The target was a hydrolase from an unclassified Pseudomonas.

Target sequence: MRQVLLINQVQSTFEPPEWLVDGVRALSAQILTFGALTLHDEAHTPFQQQAGWHPAASDHCMHEADRVFIKHGYGLGREALDCLRELHPERVLVCGVGADSGLLAVGFSLFDAGLTPTLVTDLTIGSWLDRSGHTGMALWAEHLQRVTTRAEVLASLQVAG

Starting minibinder sequence: SELSELLPNFSEEEIEFLAEYFEYLGEDEGVELDDEDILELLLIFEEYADEIDEDIDDEERKAPLRNVASVIFSYFVRRRRRRQ

Co-folded model of the target and the binder:
């Protein structure tokens, strides 16, 4: 199966737990991997004006990636979507932080681009509303349908390769 | 050629282009590549790239190939590093 991994917002701004950082690092070692890195730019996306909060202006992915997409808002931009389409993946595996916020928006962006986003549920946490990610996973299942686990992904890679 | 049998979705010219581009990336990044490494890069490329419907010999066709090759090169380098 032709598939890629997109790790969203595993960066110090969002205080990911060590198990998540270790888990996404381990999975990224097995598959072609992208990072989505959220950085503040008030001129591009006025977080402070609209929400009274903003992400850090400088940060980094806490994992390796073969390309990093910088975003200033919630969803993926055209550059990221075009890059992913050029790989013609059968699905884009998605994991990381913000299942009910930025990660969900990334999911909708991928869906609208026809990239078949698939959530890796045991490498996912939510926003500060619900860090467990259960709220976000319910929204993902309702609107985007496709979910999987770390073990199922690893099994799918062994068949492909 | 023998490589065209391994990469049926690409022409001989595209295969030669990709091999030369991977050699360029290796030289640019200071990464030593032997013939077996080039073959591995091409096989990964075939795994992650689909055929291109249009028969074009210009930069429009080559630009997507370069973009994919760059991502695949990054993946190859970090995977090779882990095997060491």
């Amino acid at each position: 199966m032709r598939q890629v991994l997109l790790i969203n917002q595993v960066q110090s701004t969002f205080e990911p737990p060590e198990w998540l950082v270790d888990g996404v690092r381990a999975l990224s070692a097995q598959i072609l991997t992208f990072g989505a890195l959220t950085l503040h730019d008030e001129a591009h996306t006025p977080f402070q004006q609209q929400a009274g909060w903003h992400p850090a202006a400088s940060d980094h992915c806490m994992h390796e990636a073969d390309r990093v997409f910088i975003k200033h808002g919630y969803g993926l931009g055209r550059e990221a979507l075009d890059c992913l389409r050029e790989l013609h993946p059968e699905r884009v595996l998605v994991c990381g932080v913000g299942a009910d916020s930025g990660l969900l928006a990334v999911g909708f962006s991928l869906f609208d681009a026809g990239l078949t986003p698939t959530l890796v549920t045991d490498l996912t946490i939510g926003s500060w509303l619900d860090r467990s990610g259960h709220t976000g996973m319910a929204l993902w299942a309702e609107h985007l349908q496709r979910v999987t686990t770390r073990a199922e992904v690893l099994a799918s890679l062994q068949v492909a390769g | 050629s023998e490589l065209s049998e391994l990469l049926p979705n690409f022409s001989e010219e595209e295969i030669e282009f990709l091999a030369e581009y991977f050699e360029y990336l290796g030289e640019d990044e200071g990464v030593e590549l032997d013939d077996e490494d080039i073959l591995e890069l091409l096989l990964i490329f075939e795994e992650y790239a689909d055929e291109i419907d249009e028969d074009i010999d210009d930069e429009e066709r080559k630009a997507p190939l370069r973009n994919v090759a760059s991502v695949i090169f990054s993946y190859f380098v970090r995977r090779r590093r882990r095997r060491q």

All structures and changes in binding described here were computed, and none was measured in the laboratory.

The first step made the replacements S74V and R78V in the binder's fourth helix, and the variant was predicted to bind far more loosely than the starting design. S74 had hydrogen-bonded to target D66, while R78 had formed a salt bridge with D66 and hydrogen bonds to target T33 and the backbone of S28 and I31. Valine side chains can supply none of these, which may explain why the variant could not be placed reliably on the target.

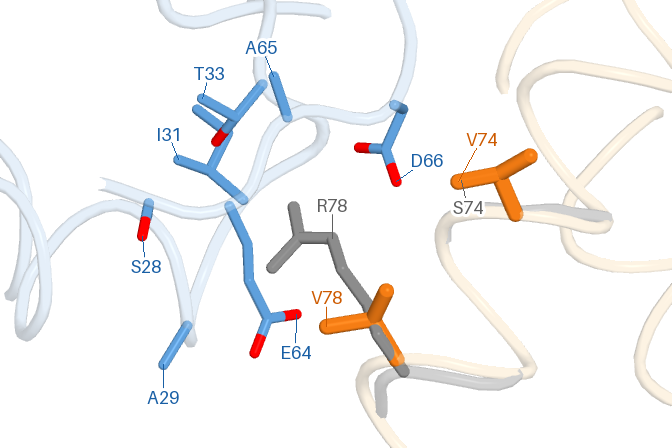
R78V and S74V laid onto the earlier pose near target S28, I31, T33 and D66, with old side chains gray, new ones orange and target residues blue. The close-ups each come from a single predicted structure, whose polar contacts are dashed; some don't hold up in repeat predictions, and the text doesn't count them.

E47S in the third helix and Y75K in the fourth, applied to the starting design, yielded a far looser predicted binder. Binder E47 had only grazed the target, whereas Y75 had rested against target I31, L32 and D66. No dependable binding mode emerged, plausibly because a flexible, charged lysine was a poor substitute for an aromatic ring beside hydrophobic residues.

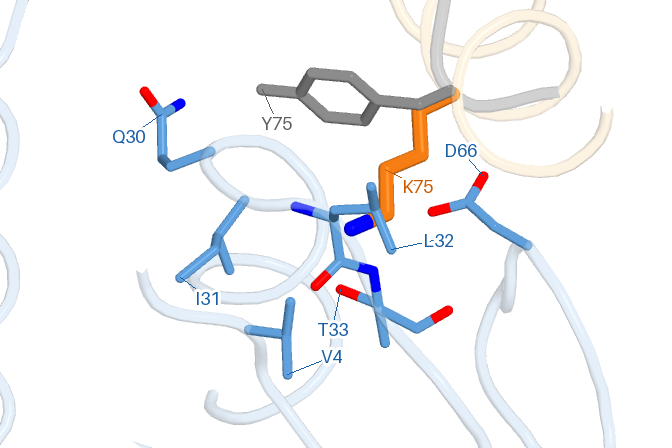
Y75K laid onto the earlier pose beside target I31, L32 and D66.

When the binder took on Y75K with R82F, the computed result was a large loss of binding. R82, further along the fourth helix, had lain against target A29. The complex was again too uncertain to interpret, and the shared lysine was the likeliest common cause.

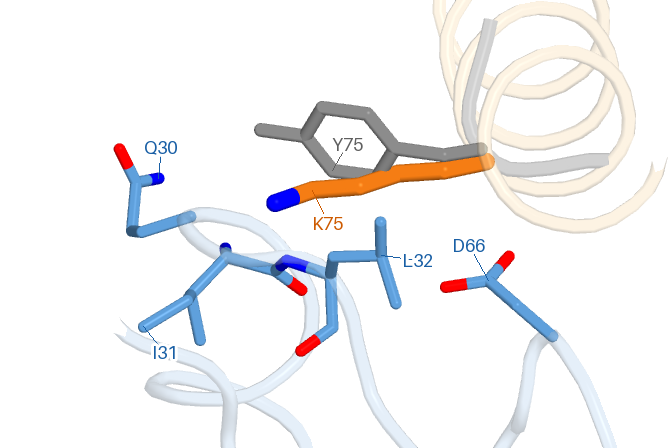
Y75K on the earlier pose, with target Q30, I31, L32 and D66.

The variant carrying D50P, in the loop after the third helix, and N67D, in the fourth helix, was predicted to bind more tightly. Proline traded a salt bridge with target R2 for packing against it, and binder Y48, in the third helix, gained a hydrogen bond to the backbone of target L32. Binder D67 settled against target E86 despite their like charges. A stiffer loop may have positioned Y48 better, although the two effects could not be separated. Both replacements were carried forward in what became the best design so far.

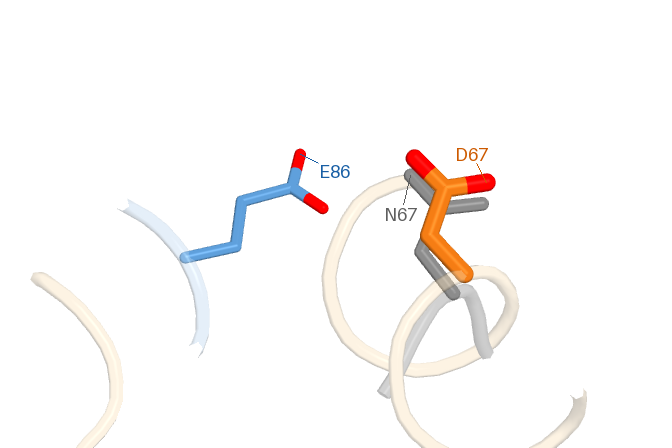
N67D beside target E86.

P64I and Y75A, applied to this design's fourth helix, gave a far looser predicted binder. Isoleucine touched target E86 as proline had. Alanine kept a backbone hydrogen bond to target D66 but lost the tyrosine's packing on I31, L32 and D66 and its hydrogen bond to the Q30 backbone. Binder Y48 also shifted away from target V4, suggesting that the disturbance had spread.

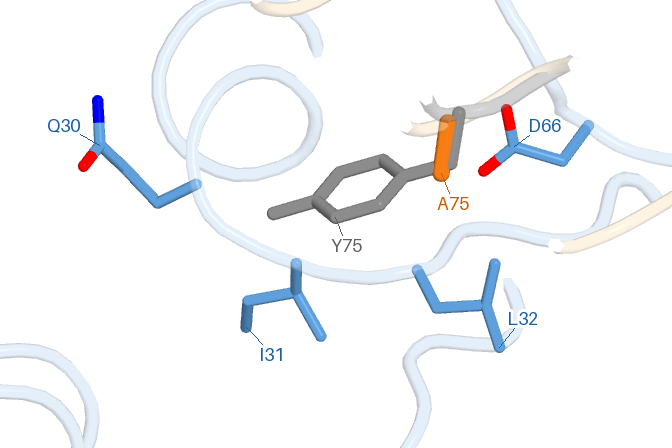
Y75A with target Q30, I31, L32 and D66.

With E23R in the second helix and Y75A, the binder was predicted to suffer a large loss of binding. Binder position 23 made no lasting contact with either side chain, while the tyrosine's contacts vanished and Y48 shifted as before. This pointed more directly to the missing ring.

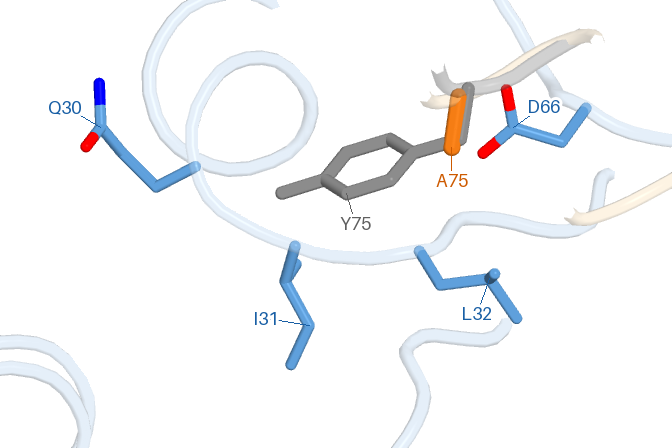
Y75A facing target I31, L32 and D66.

The next step combined A49I, in the loop, with D67A, and binding was computed to be weaker than in the best design so far. Binder A49 had sat against target L87, but isoleucine only brushed E86. Alanine at binder position 67 gave up the packing on target E86, and Y48 lost its bond to the target L32 backbone. Relief of the charge repulsion apparently did not offset these losses.

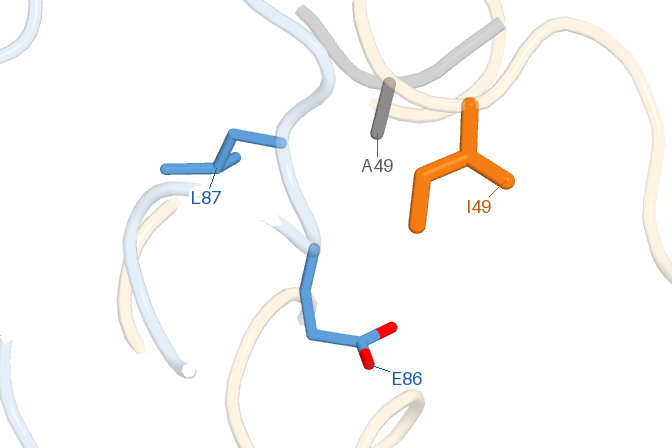
A49I near target E86 and L87.

R78G and R82E together yielded a far looser predicted binder. Glycine abandoned the arginine's salt bridge with target D66 and its hydrogen bonds to the S28 and I31 backbone, and may also have destabilized the helix. Binder E82 still touched target A29 but could not keep the salt bridge that R82 had by then formed with target E64. This acidic patch appeared to favor positive partners.

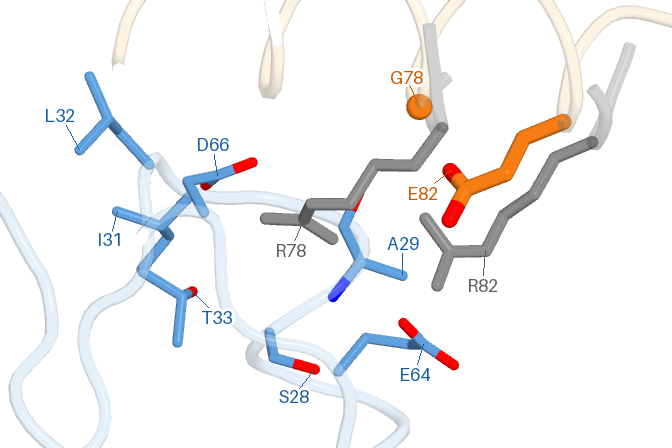
R78G and R82E with target S28, A29, I31, E64 and D66.

Introducing P50F and Y75W brought a predicted loss of binding. Phenylalanine left target R2 and found no steady partner. Tryptophan spread across target A29 to L32 but lacked the tyrosine's hydrogen bond to the Q30 backbone and its packing on D66. Retaining a ring may explain why this variant fared less badly than those with alanine or lysine there.

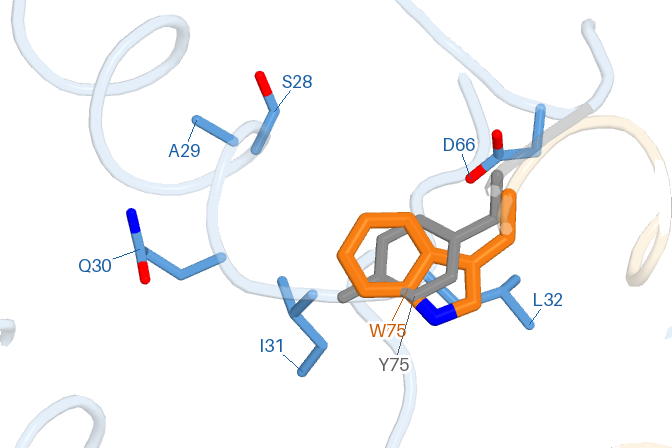
Y75W against target A29, Q30, I31 and L32.

The variant with P64I and V71I, both in the fourth helix, was predicted to bind more tightly than the best design so far. Both positions kept their partners: target E86 for binder I64, and target L32, F34 and R67 for I71. Nearby, target R67 gained a salt bridge from binder D67 and a hydrogen bond from binder S70. The extra carbon at position 71 may have filled the hydrophobic patch better, though neither replacement was tested alone. Both were carried forward, and the earlier setback with P64I now seemed attributable to Y75A.

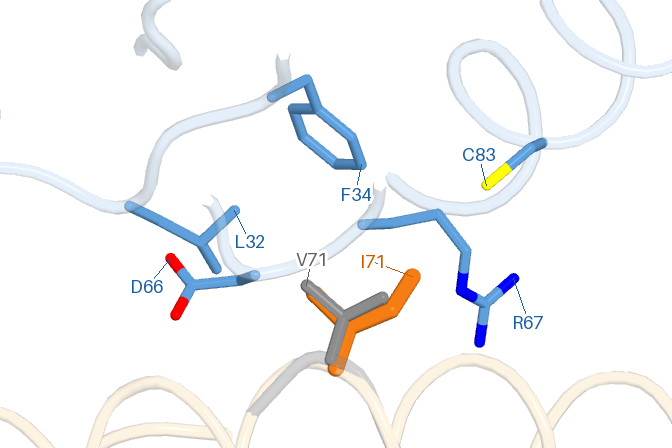
V71I among target L32, F34 and R67.

E47Y and A49F, applied to this new best design, produced a looser predicted binder. Binder Y47 reached target R2 and hydrogen-bonded to the M1 backbone, whereas E47 had scarcely touched R2. F49 skimmed target E86 and H88 instead of R2 and L87. These peripheral contacts did not explain the decline.

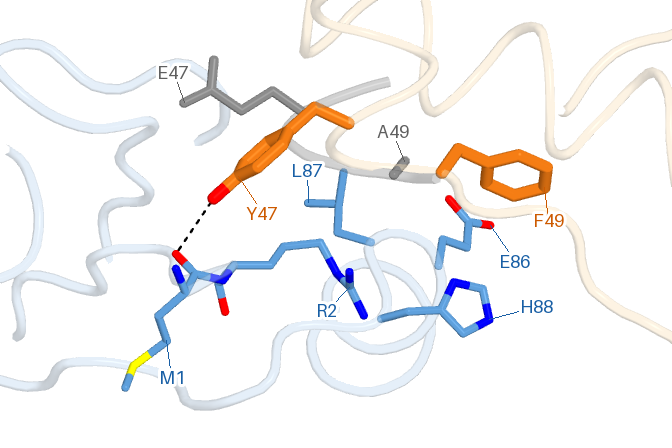
A49F and E47Y near target M1, R2, E86, L87 and H88.

When the binder took on A49F with Y75A, the modelled result was a large loss of binding. Binder F49 now leaned on target H88, but the tyrosine's side-chain contacts were gone, and binder Y48 and R78 lost hydrogen bonds to target L32 and T33, respectively. Y75 thus seemed to support its neighbors' contacts too.

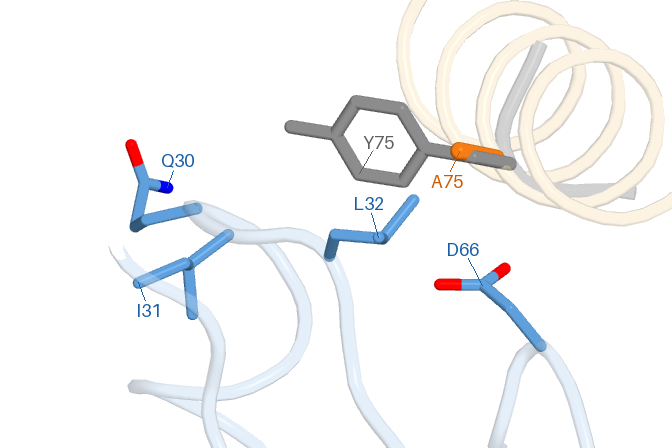
Y75A alongside target Q30, I31, L32 and D66.

The variant carrying I44L in the third helix and S70E in the fourth was predicted to be on par with the best design so far. Binder position 44 stayed clear of the target, while E70 turned the serine's hydrogen bond with target R67 into a salt bridge. One polar interaction presumably substituted for another, and neither replacement was kept.

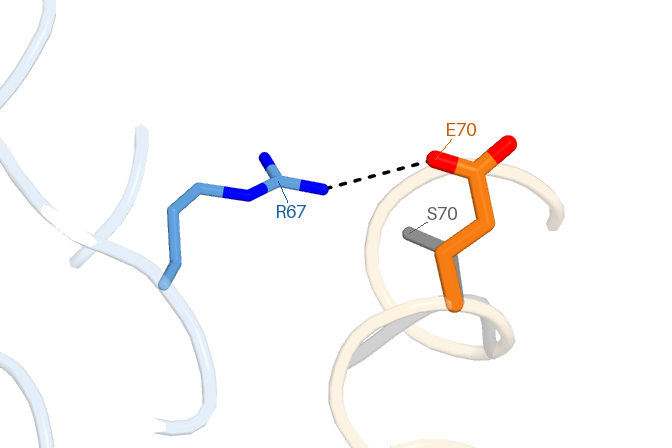
S70E beside target R67.

E47K and Y48E, in the third helix, yielded a far looser predicted binder. Lysine lost only a glancing contact with target R2. Glutamate, however, gave up the tyrosine's packing on target V4 and L32 and its hydrogen bond to the L32 backbone, hardly reaching M1 and R2 instead. A carboxylate was probably ill suited to that hydrophobic surface.

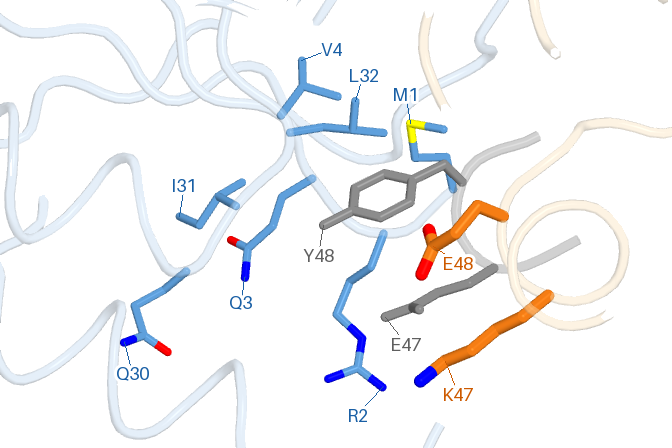
Y48E and E47K near target M1, R2, V4 and L32.

With D67N and Y75L, the expected result was a large loss of binding. Binder N67 hydrogen-bonded to target R67 and E86 but forfeited the salt bridge with R67. Leucine still packed on target L32, yet lost the packing on I31 and D66 and the bond to the Q30 backbone. Hydrophobicity alone seemed insufficient at binder position 75, although the lost charge may have contributed.

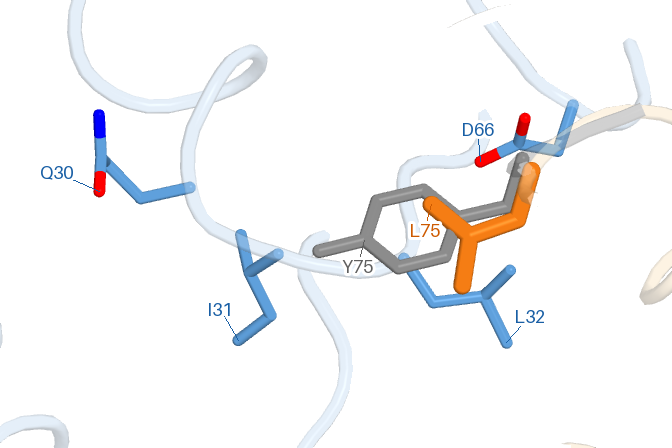
Y75L with target Q30, I31, L32 and D66.

The variant with E47P and R82N was predicted to bind more loosely. Binder P47 made a backbone hydrogen bond to target R2, but neighboring Y48 slid from target V4 toward R2, Q3 and L87. N82 lost the arginine's salt bridge with target E64 and barely reached A29. Either the displaced ring or the missing charge could have been responsible.

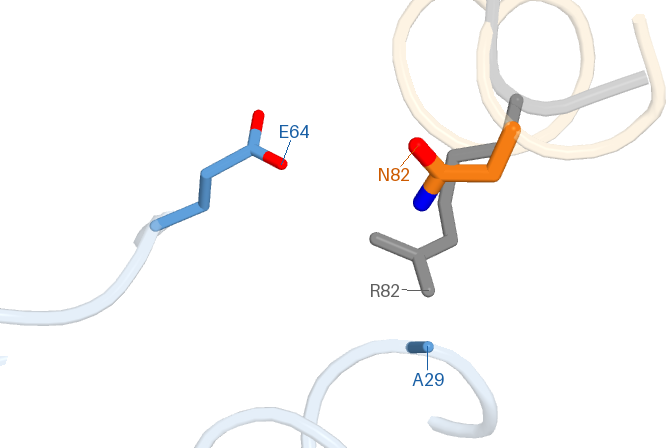
R82N near target A29 and E64.

V68T and I71L, both in the fourth helix, gave a far looser predicted binder. The more polar threonine largely withdrew from target L87, which valine had packed against. Leucine kept target F34 and R67 but left L32 for D66 and L87, and binder D67 lost its salt bridge. The patch seemed sensitive to shape as well as polarity, since leucine and isoleucine differ only in branching.

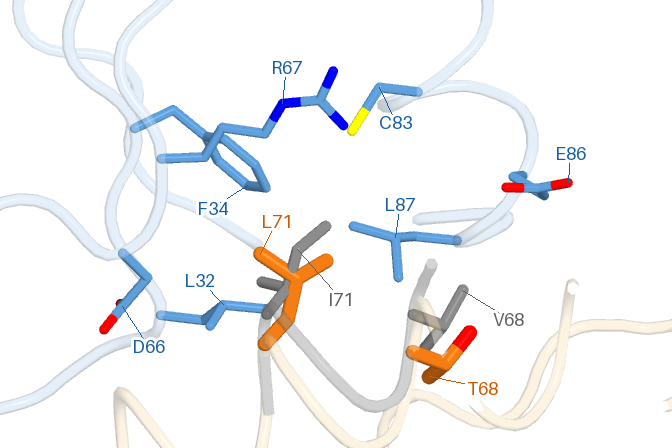
I71L and V68T with target L32, F34, D66, R67 and L87.

The best design overall therefore carried D50P, P64I, N67D and V71I, and was predicted to bind far more tightly than the starting design, with a confidently modelled interface.

Final sequence: SELSELLPNFSEEEIEFLAEYFEYLGEDEGVELDDEDILELLLIFEEYAPEIDEDIDDEERKAILRDVASIIFSYFVRRRRRRQ

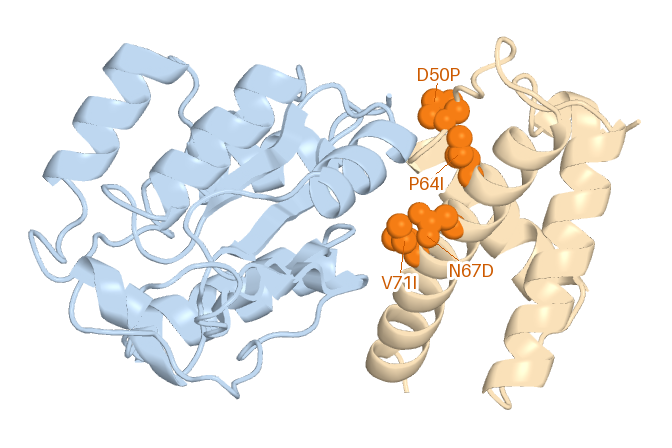
The final complex, with the target pale blue, the binder pale orange and the side chains that differ from the start as orange spheres.

Because replacements came in pairs, the preferences of single positions remained inferences. The predictions favored a hydrophobic center on the binder, with Y48 on target V4 and L32, Y75 on target I31 and L32, and both tyrosines hydrogen-bonded to the target backbone. Beside them they favored β-branched, nonpolar side chains: I71 against target L32 and F34, and V68 against L87. Around this center they favored complementary polar groups, with binder S74 and R78 at target D66, binder R81 and R82 at target E64, and binder D67 with serine or glutamate at position 70 facing target R67. At the edges, the best design placed P50 on target R2 and I64 on target E86. The predictions argued against replacing either tyrosine, removing the positive charges opposite the acidic patch, or putting bulky side chains at binder positions 49 and 50.